Mutating a minibinder against bacterial thymidine kinase

Target, bacterial thymidine kinase: MLEVITGAMEGGKTWLLYKRISDAKLMGKKVQVFAYPVHDGHVVSRVGFKSKAITVPTVAEIESQLAPDVDLAAIDDAQLFDKNDLSNFCNRYRCKFDILIAGLQLNCFGENFGAMVELMGRAENVTVLLGVCEHCKQQKALVSQRYRDREHTIPITKDDPKIELRKEFYAPVCWDCFRPPI

Starting binder: LEEEEKEVTEAASEVLDFYDEENEKAEKAGDPEARRILRVQFQIIFDSLFSIWQFLRRRRIQLKQ

Predicted structure:
Amino acid sequence: MLEVITGAMEGGKTWLLYKRISDAKLMGKKVQVFAYPVHDGHVVSRVGFKSKAITVPTVAEIESQLAPDVDLAAIDDAQLFDKNDLSNFCNRYRCKFDILIAGLQLNCFGENFGAMVELMGRAENVTVLLGVCEHCKQQKALVSQRYRDREHTIPITKDDPKIELRKEFYAPVCWDCFRPPI
Amino acid sequence: LEEEEKEVTEAASEVLDFYDEENEKAEKAGDPEARRILRVQFQIIFDSLFSIWQFLRRRRIQLKQ
């Protein structure tokens, strides 16, 4: 069975992920949690899902680290893995154990992020969690707007570096308030 | 409120890790009563942290409006 937890930053994806993991553990299921490394193989984000998450840079490493008796494989920051590799992994294993995919469906350009949208189309259960929009203050944010500044006043342009891992330069925004990089 | 949300979230991660450690010990010992007690304690603690986080998040949303 495949489940996808997605939506905006600050939408509560981490806590829903923890709730799913908790429920599985209470049923006596064997759970493995995998995460994309953010800072030199450390999961040092605001969450700190630390000693029990297996930080791995590739889907091949996820596959190599699967326990033979796994009942649930949870993959956090799933948008950061190779699109085709993650999609193929889910297709191969969804009949052998449960797969729980958590991550952002859209990048800061408002475009599909990694395999997330494809996996949403194949999942038996999809949850989209909305953040509070930085500008209109309504709980309908879906895009992670990226800024040059920590105060979230200067949106990036297409000439800015493609990658920014520091969360403080992003804010959740709704489609009405989103300012695509130009 | 953001700092309190981070602390509660970190506590939830620690509770998940603690449960894994204690469940492994109880399995190794073959003690079904210890496992039963552990599951009840874990469920209560985790659900309490989840409720606290939901409250803090709802308050932060209200203050943003």
């Amino acid at each position: 069975m495949l489940e996808v937890i997605t939506g905006a930053m600050e939408g509560g994806k981490t806590w829903l992920l923890y709730k799913r993991i908790s429920d599985a553990k209470l049923m006596g299921k064997k759970v493995q949690v995998f995460a994309y490394p953010v800072h030199d193989g450390h999961v040092v984000s605001r969450v700190g899902f630390k000693s029990k998450a297996i930080t791995v840079p590739t889907v091949a490493e996820i596959e190599s680290q699967l326990a033979p008796d796994v009942d649930l494989a949870a993959i956090d920051d799933a948008q950061l893995f190779d699109k085709n590799d993650l999609s193929n992994f889910c297709n191969r294993y969804r009949c052998k154990f449960d797969i729980l995919i958590a991550g952002l469906q859209l990048n800061c350009f408002g475009e599909n992020f990694g395999a997330m949208v494809e996996l949403m189309g194949r999942a038996e259960n999809v949850t989209v969690l909305l953040g509070v929009c930085e500008h209109c203050k309504q709980q309908k944010a879906l895009v992670s707007q990226r800024y040059r500044d920590r105060e979230h006043t200067i949106p990036i342009t297409k000439d800015d570096p493609k990658i920014e891992l520091r969360k403080e330069f992003y804010a959740p925004v709704c489609w009405d308030c989103f300012r695509p990089p130009i | 409120l953001e700092e309190e949300e981070k602390e509660v979230t970190e506590a939830a991660s620690e509770v998940l890790d603690f449960y894994d450690e204690e469940n492994e010990k109880a399995e190794k010992a073959g003690d079904p009563e210890a496992r039963r007690i552990l599951r009840v304690q874990f469920q209560i603690i985790f659900d309490s942290l989840f409720s606290i986080w939901q409250f803090l998040r709802r308050r932060r949303i209200q203050l943003k409006q």

All structures and effects on binding described here were computed, and none was measured in the laboratory.

1. The first round changed binder A to H at position 12, in the first helix, and D to Y at position 47, in the second. A12 had rested against target W15, and D47 had formed a salt bridge with target K19. The variant underperformed in silico, so the starting design remained the reference, the best design so far. H12 touched target W15, Y18 and S22, but Y47 found no stable partner. Losing the charge pair may have outweighed the new contacts, although the mutations were not separated.

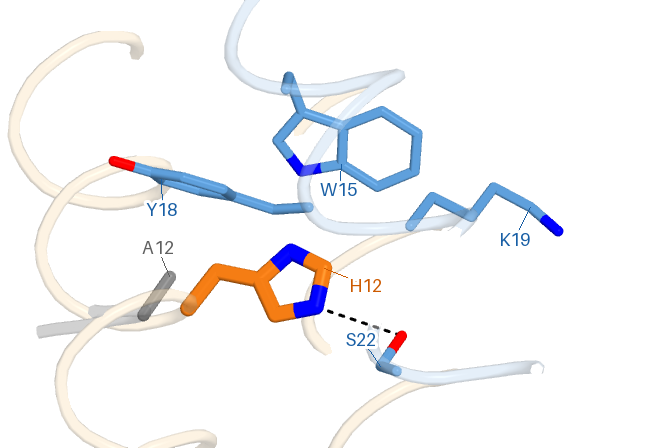
A to H at position 12 near target W15, Y18, K19 and S22, with the old side chain gray, the new one orange and target residues blue. Throughout, dashed lines are the polar contacts of just the one model drawn; the text goes by what most predictions agree on, which may be fewer bonds.

2. Next came E to R at position 10, R to H at position 60 and I to K at position 61. Binder E10 had no steady contact, R60 had paired with target E10, and I61 had leaned on target V132. The modelled interface deteriorated, and the mutations were dropped. Neither R10 nor H60 engaged the target, while K61 still reached V132. Histidine, being mostly uncharged, was probably a poor substitute in a salt bridge.

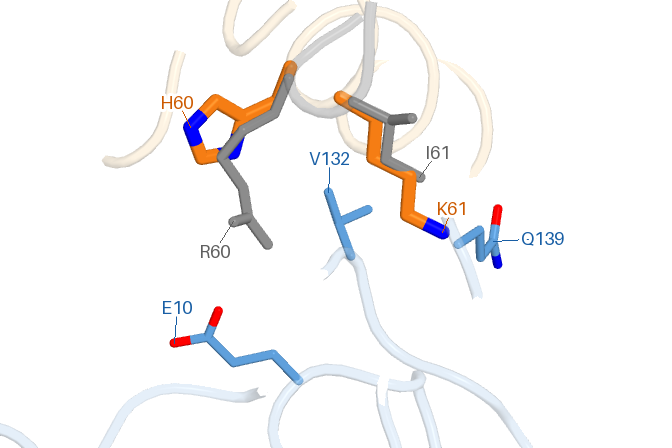
R to H at position 60 and I to K at position 61, with target E10, V132 and Q139.

3. Mutating R to Y at position 57 replaced a second-helix residue that had touched target G11 and hydrogen-bonded to the backbone of target E10 and L130. This design outperformed the reference in silico and took its place. Y57 only grazed those residues and target G12 and Q139, so the contacts did not explain the gain.

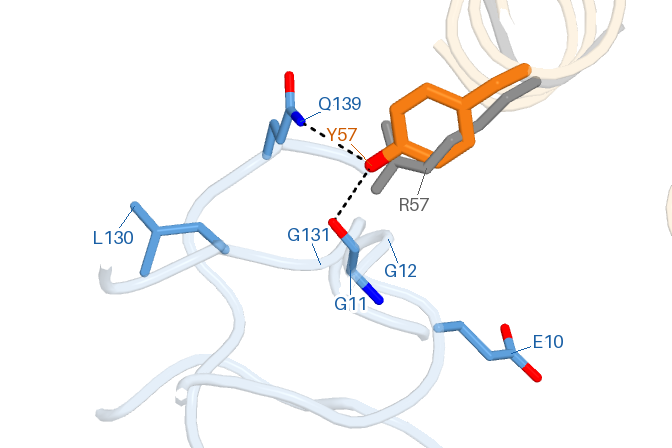
R to Y at position 57 beside target E10, G11, G12, L130 and Q139.

4. This round combined I to R at position 44 with Q to R at position 54, both second-helix sites without steady target contact. The result was a better predicted binder, and both mutations were carried forward. Neither arginine settled against the target, leaving only indirect explanations, such as a change in surface charge.

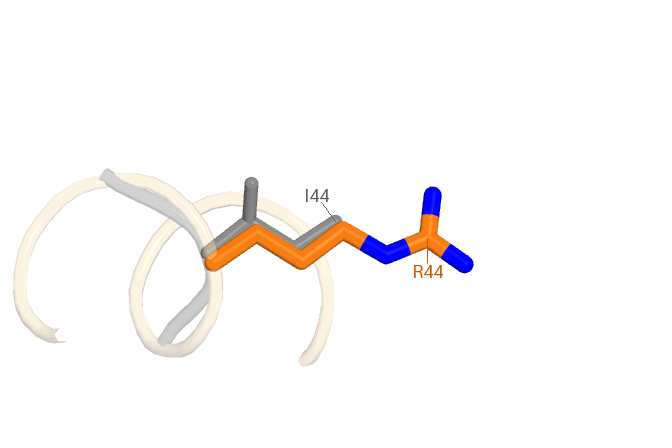
I to R at position 44, with no target residue near enough to draw.

5. The binder then received Y to H at position 57 and Q to N at position 65, its last residue. In the current reference, Y57 hydrogen-bonded to target Q139, and Q65 brushed target K137, Q138 and Q139. The modelled interface deteriorated sharply, and the reference stood. H57 merely skimmed target E10, and N65 stayed peripheral. The smaller ring may have been unable to reach Q139, though its effect was not isolated.

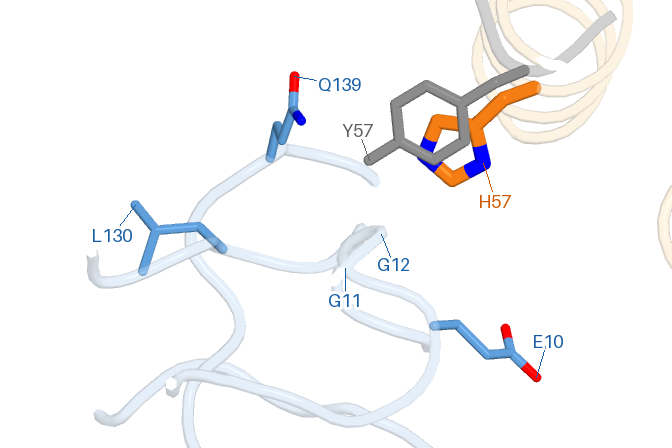
Y to H at position 57 among target E10, G11, G12, L130 and Q139.

6. A single mutation, T to V at position 9, altered a first-helix residue that had lain against target W15 and hydrogen-bonded to it. The variant was a poorer predicted binder and was set aside. V9 touched target W15 and Y18 but lacked a hydroxyl for the hydrogen bond, and binder F42 lost contact with target S22 and L26. Either loss could have contributed.

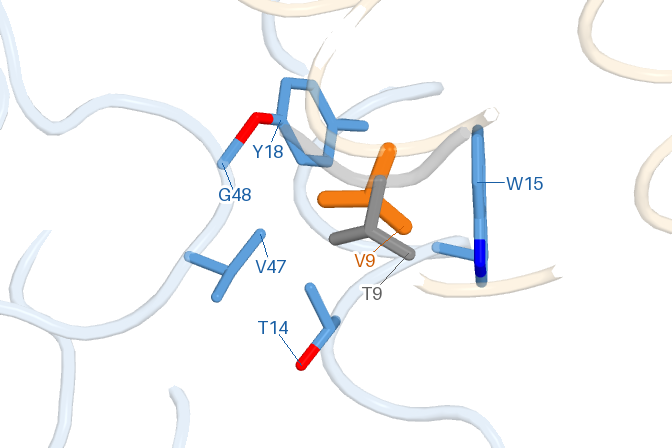
T to V at position 9 near target T14, W15, Y18 and G48.

7. T to V at position 9 returned alongside S to Q at position 13 and Q to E at position 62. T9 had bonded to target W15, S13 had touched target Y18, and Q62 had no steady partner. The modelled interface improved greatly, making this the new reference. The binder shifted: Q13 lay against target G48 and F49, V9 made only glancing contact, and E62 remained free. Binder D20 gained a salt bridge to target K52, and N23 reached target L26 and the backbone of K25. Since valine alone had underperformed, the gain apparently needed at least one of the other mutations, plausibly the longer side chain at position 13.

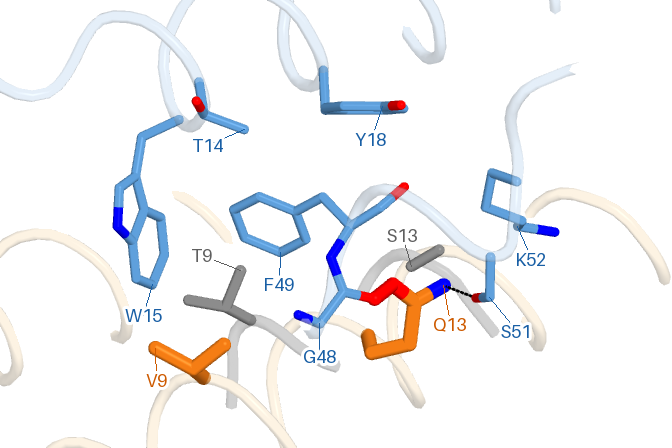
S to Q at position 13 and T to V at position 9, with target W15, Y18, G48, F49 and K52.

8. Changing D to W at position 17 replaced a first-helix acid that had paired with target K52. The design underperformed in silico and was not kept. W17 made no lasting contact, and binder D20 also lost its bridge to K52. That lysine seemed better served by neighbouring carboxylates than by a large, neutral ring.

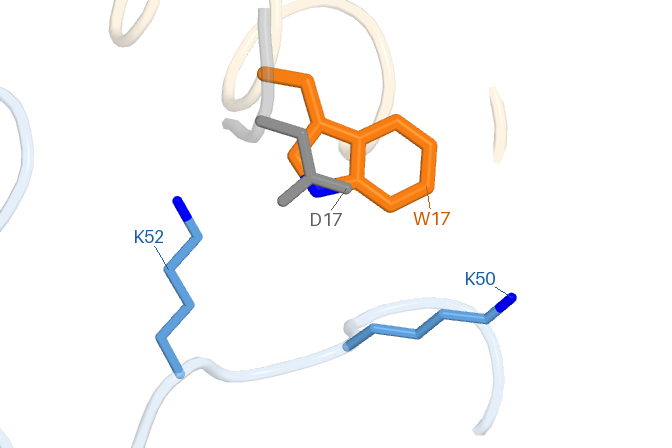
D to W at position 17 beside target K50 and K52.

9. The next mutation was F to E at position 42, where the second-helix ring had nestled against target K19, S22 and L26. It gave a far poorer predicted binder, so F42 stayed. E42 hydrogen-bonded to S22 and still touched L26, but binder R35 lost its contact with L26. The new bond probably could not repay the lost aromatic packing and the cost of stripping water from a charge.

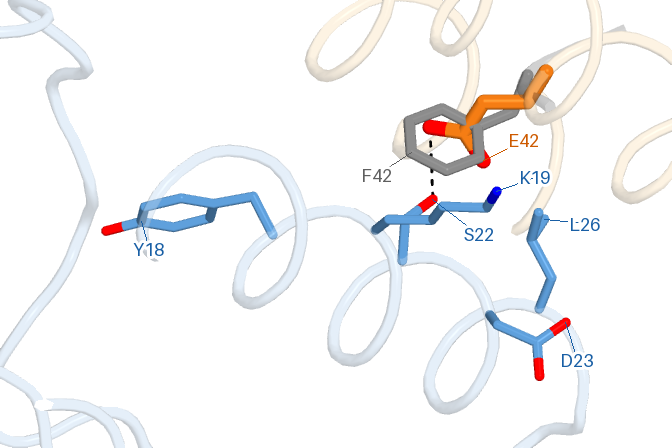
F to E at position 42 facing target Y18, K19, S22, D23 and L26.

10. Q to D at position 13 was paired with R to A at position 58. Q13 had rested on target G48 and F49, while R58 had hydrogen-bonded to target Q139. The pair underperformed by a wide margin in silico and was discarded. In a shifted pose, D13 retained only G48, A58 had no steady contact, and binder N23 left target K25 and L26. Shortening either side chain could have removed an anchor.

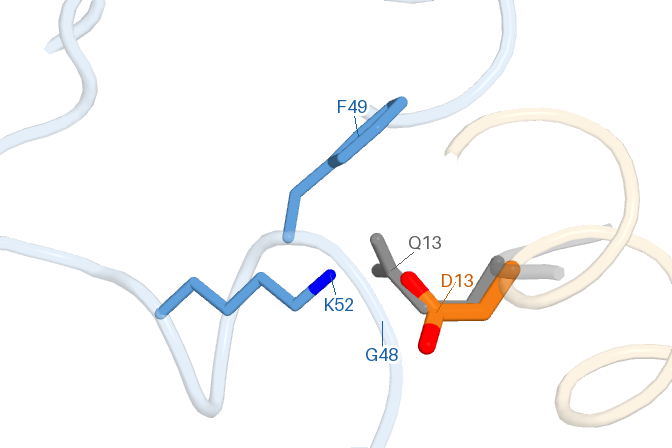
Q to D at position 13 near target G48, F49 and K52, with the old binder overlaid on the new pose.

11. This round introduced Y to R at position 19 and K to R at position 64. Y19 had grazed target L26, and K64 had formed a salt bridge with target E134. The modelled interface deteriorated severely, and neither mutation was retained. R64 kept its bridge and added a hydrogen bond to target H152. R19 engaged target S22 and D23, but binder R39 lost its own bridge to D23 and its contact with target M27. The new arginine may have displaced a better-placed partner for that acid.

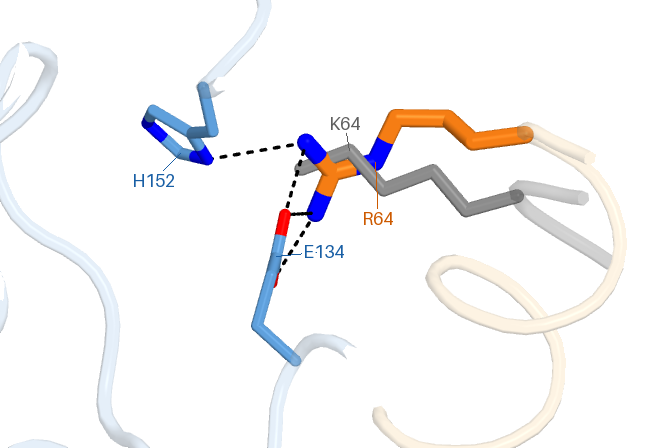
K to R at position 64 with target E134 and H152.

12. Methionine entered both helices through A to M at position 12, Q to M at position 13 and Q to M at position 43. A12 had sat against target W15 and F49, Q13 against target G48 and F49, and Q43 had hydrogen-bonded to target D23. A much poorer predicted binder resulted, leaving the reference unchanged. The binder moved, with M12 out of contact, M13 on target Y18 and K52, and M43 on target L26. Crowding at position 12 and the lost polar bond at position 43 were both plausible causes.

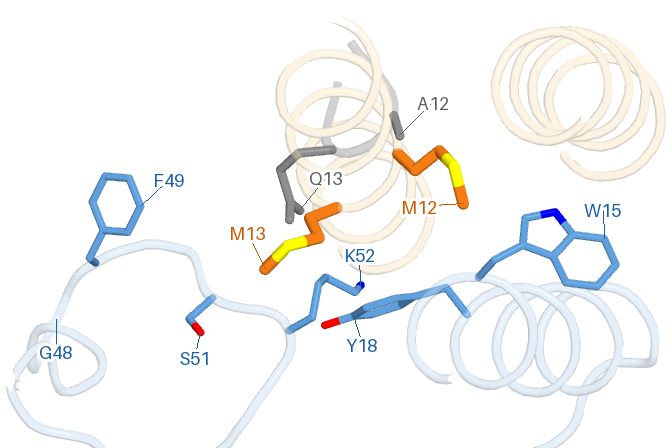
A to M at position 12 and Q to M at position 13, near target W15, Y18, G48, F49 and K52.

13. In the second helix, L to V at position 38 accompanied Q to K at position 43. L38 had touched target L26, and Q43 had bonded to target D23. In silico, the variant underperformed heavily and was rejected. V38 no longer reached L26, and K43 lay against that leucine instead of pairing with D23. The pose shifted, and binder D20 lost its bridge to target K52, suggesting that the local changes disturbed both helices.

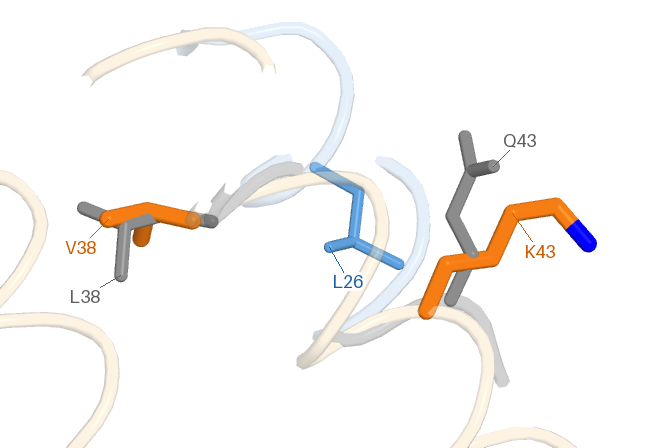
L to V at position 38 and Q to K at position 43 by target L26, with the old binder superimposed on the new pose.

14. Y to E at position 19 was tested with R to H at position 35. Y19 had brushed target L26, while R35 had stretched along target L26 and G28. The modelled interface deteriorated, and the reference was kept. E19 hydrogen-bonded to target S22, but H35 made no steady contact, and binder N23 lost target K25 and L26. Thinner packing around L26 was a likely cost.

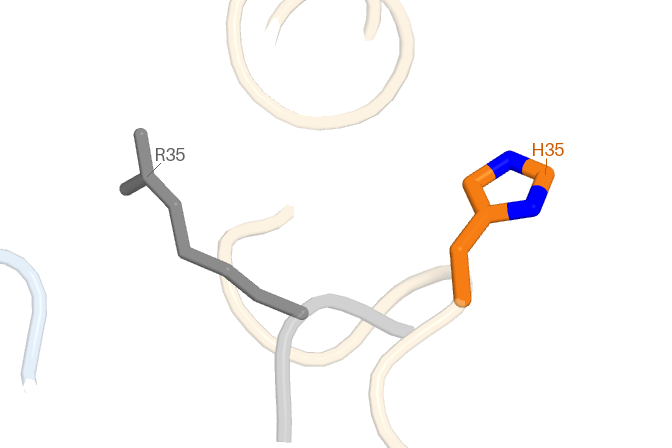
R to H at position 35, with the old binder laid over the new pose and no target residue close enough to show.

15. Mutating F to V at position 50 removed a second-helix ring that had contacted target G12 and W15. The variant performed about as well as the reference in silico and did not replace it. V50 lost G12 but kept W15, suggesting that a smaller hydrophobic side chain sufficed here.

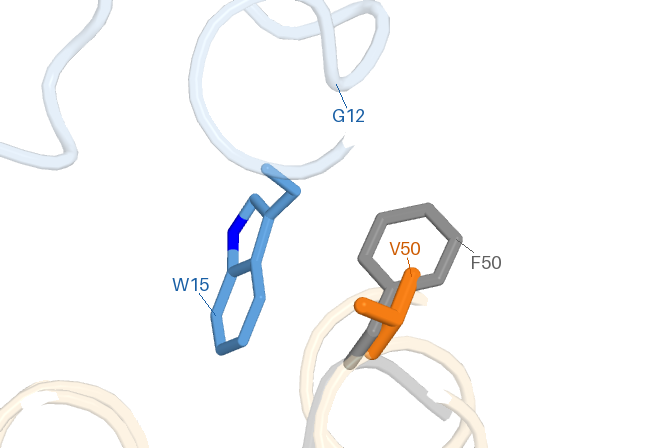
F to V at position 50 against target G12 and W15.

The best design overall emerged from round 7: LEEEEKEVVEAAQEVLDFYDEENEKAEKAGDPEARRILRVQFQRIFDSLFSIWRFLYRRRIELKQ

It carried R to Y at position 57, I to R at position 44, Q to R at position 54, T to V at position 9, S to Q at position 13 and Q to E at position 62. It was a far better predicted binder than the starting design, with a confidently modelled interface.

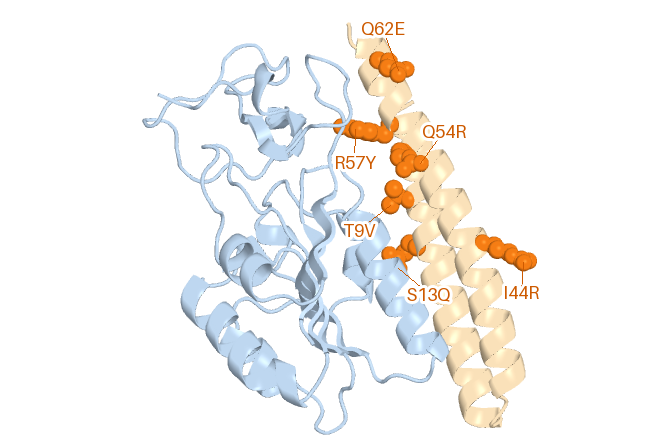
The final complex, with the target pale blue, the binder pale orange and side chains that differ from the start as orange spheres.

The predictions favored a nonpolar centre on the binder. Small A12 and aliphatic L16 together covered target W15, Y18 and F49, with Q13 alongside on G48 and F49. Binder F46, L49, F50 and W53 gathered around target W15, though position 50 tolerated valine. Aromatic F42, together with N23, R35, L38 and R39, surrounded target L26, while Y57 and I61 met target V132.

Around that centre, the models favored complementary polar groups: acids at binder positions 17, 20 and 47 for target K52, K25 and K19, arginine at 39 and glutamine at 43 for target D23, a long hydrogen-bond donor at 58 for target Q139, and a base at 64 for target E134. They disfavored glutamate at position 42 and tryptophan at 17. Combined mutations argued, less directly, against bulk at position 12, a charge of either sign at 19, replacing Q43, and shortening the side chains around target L26.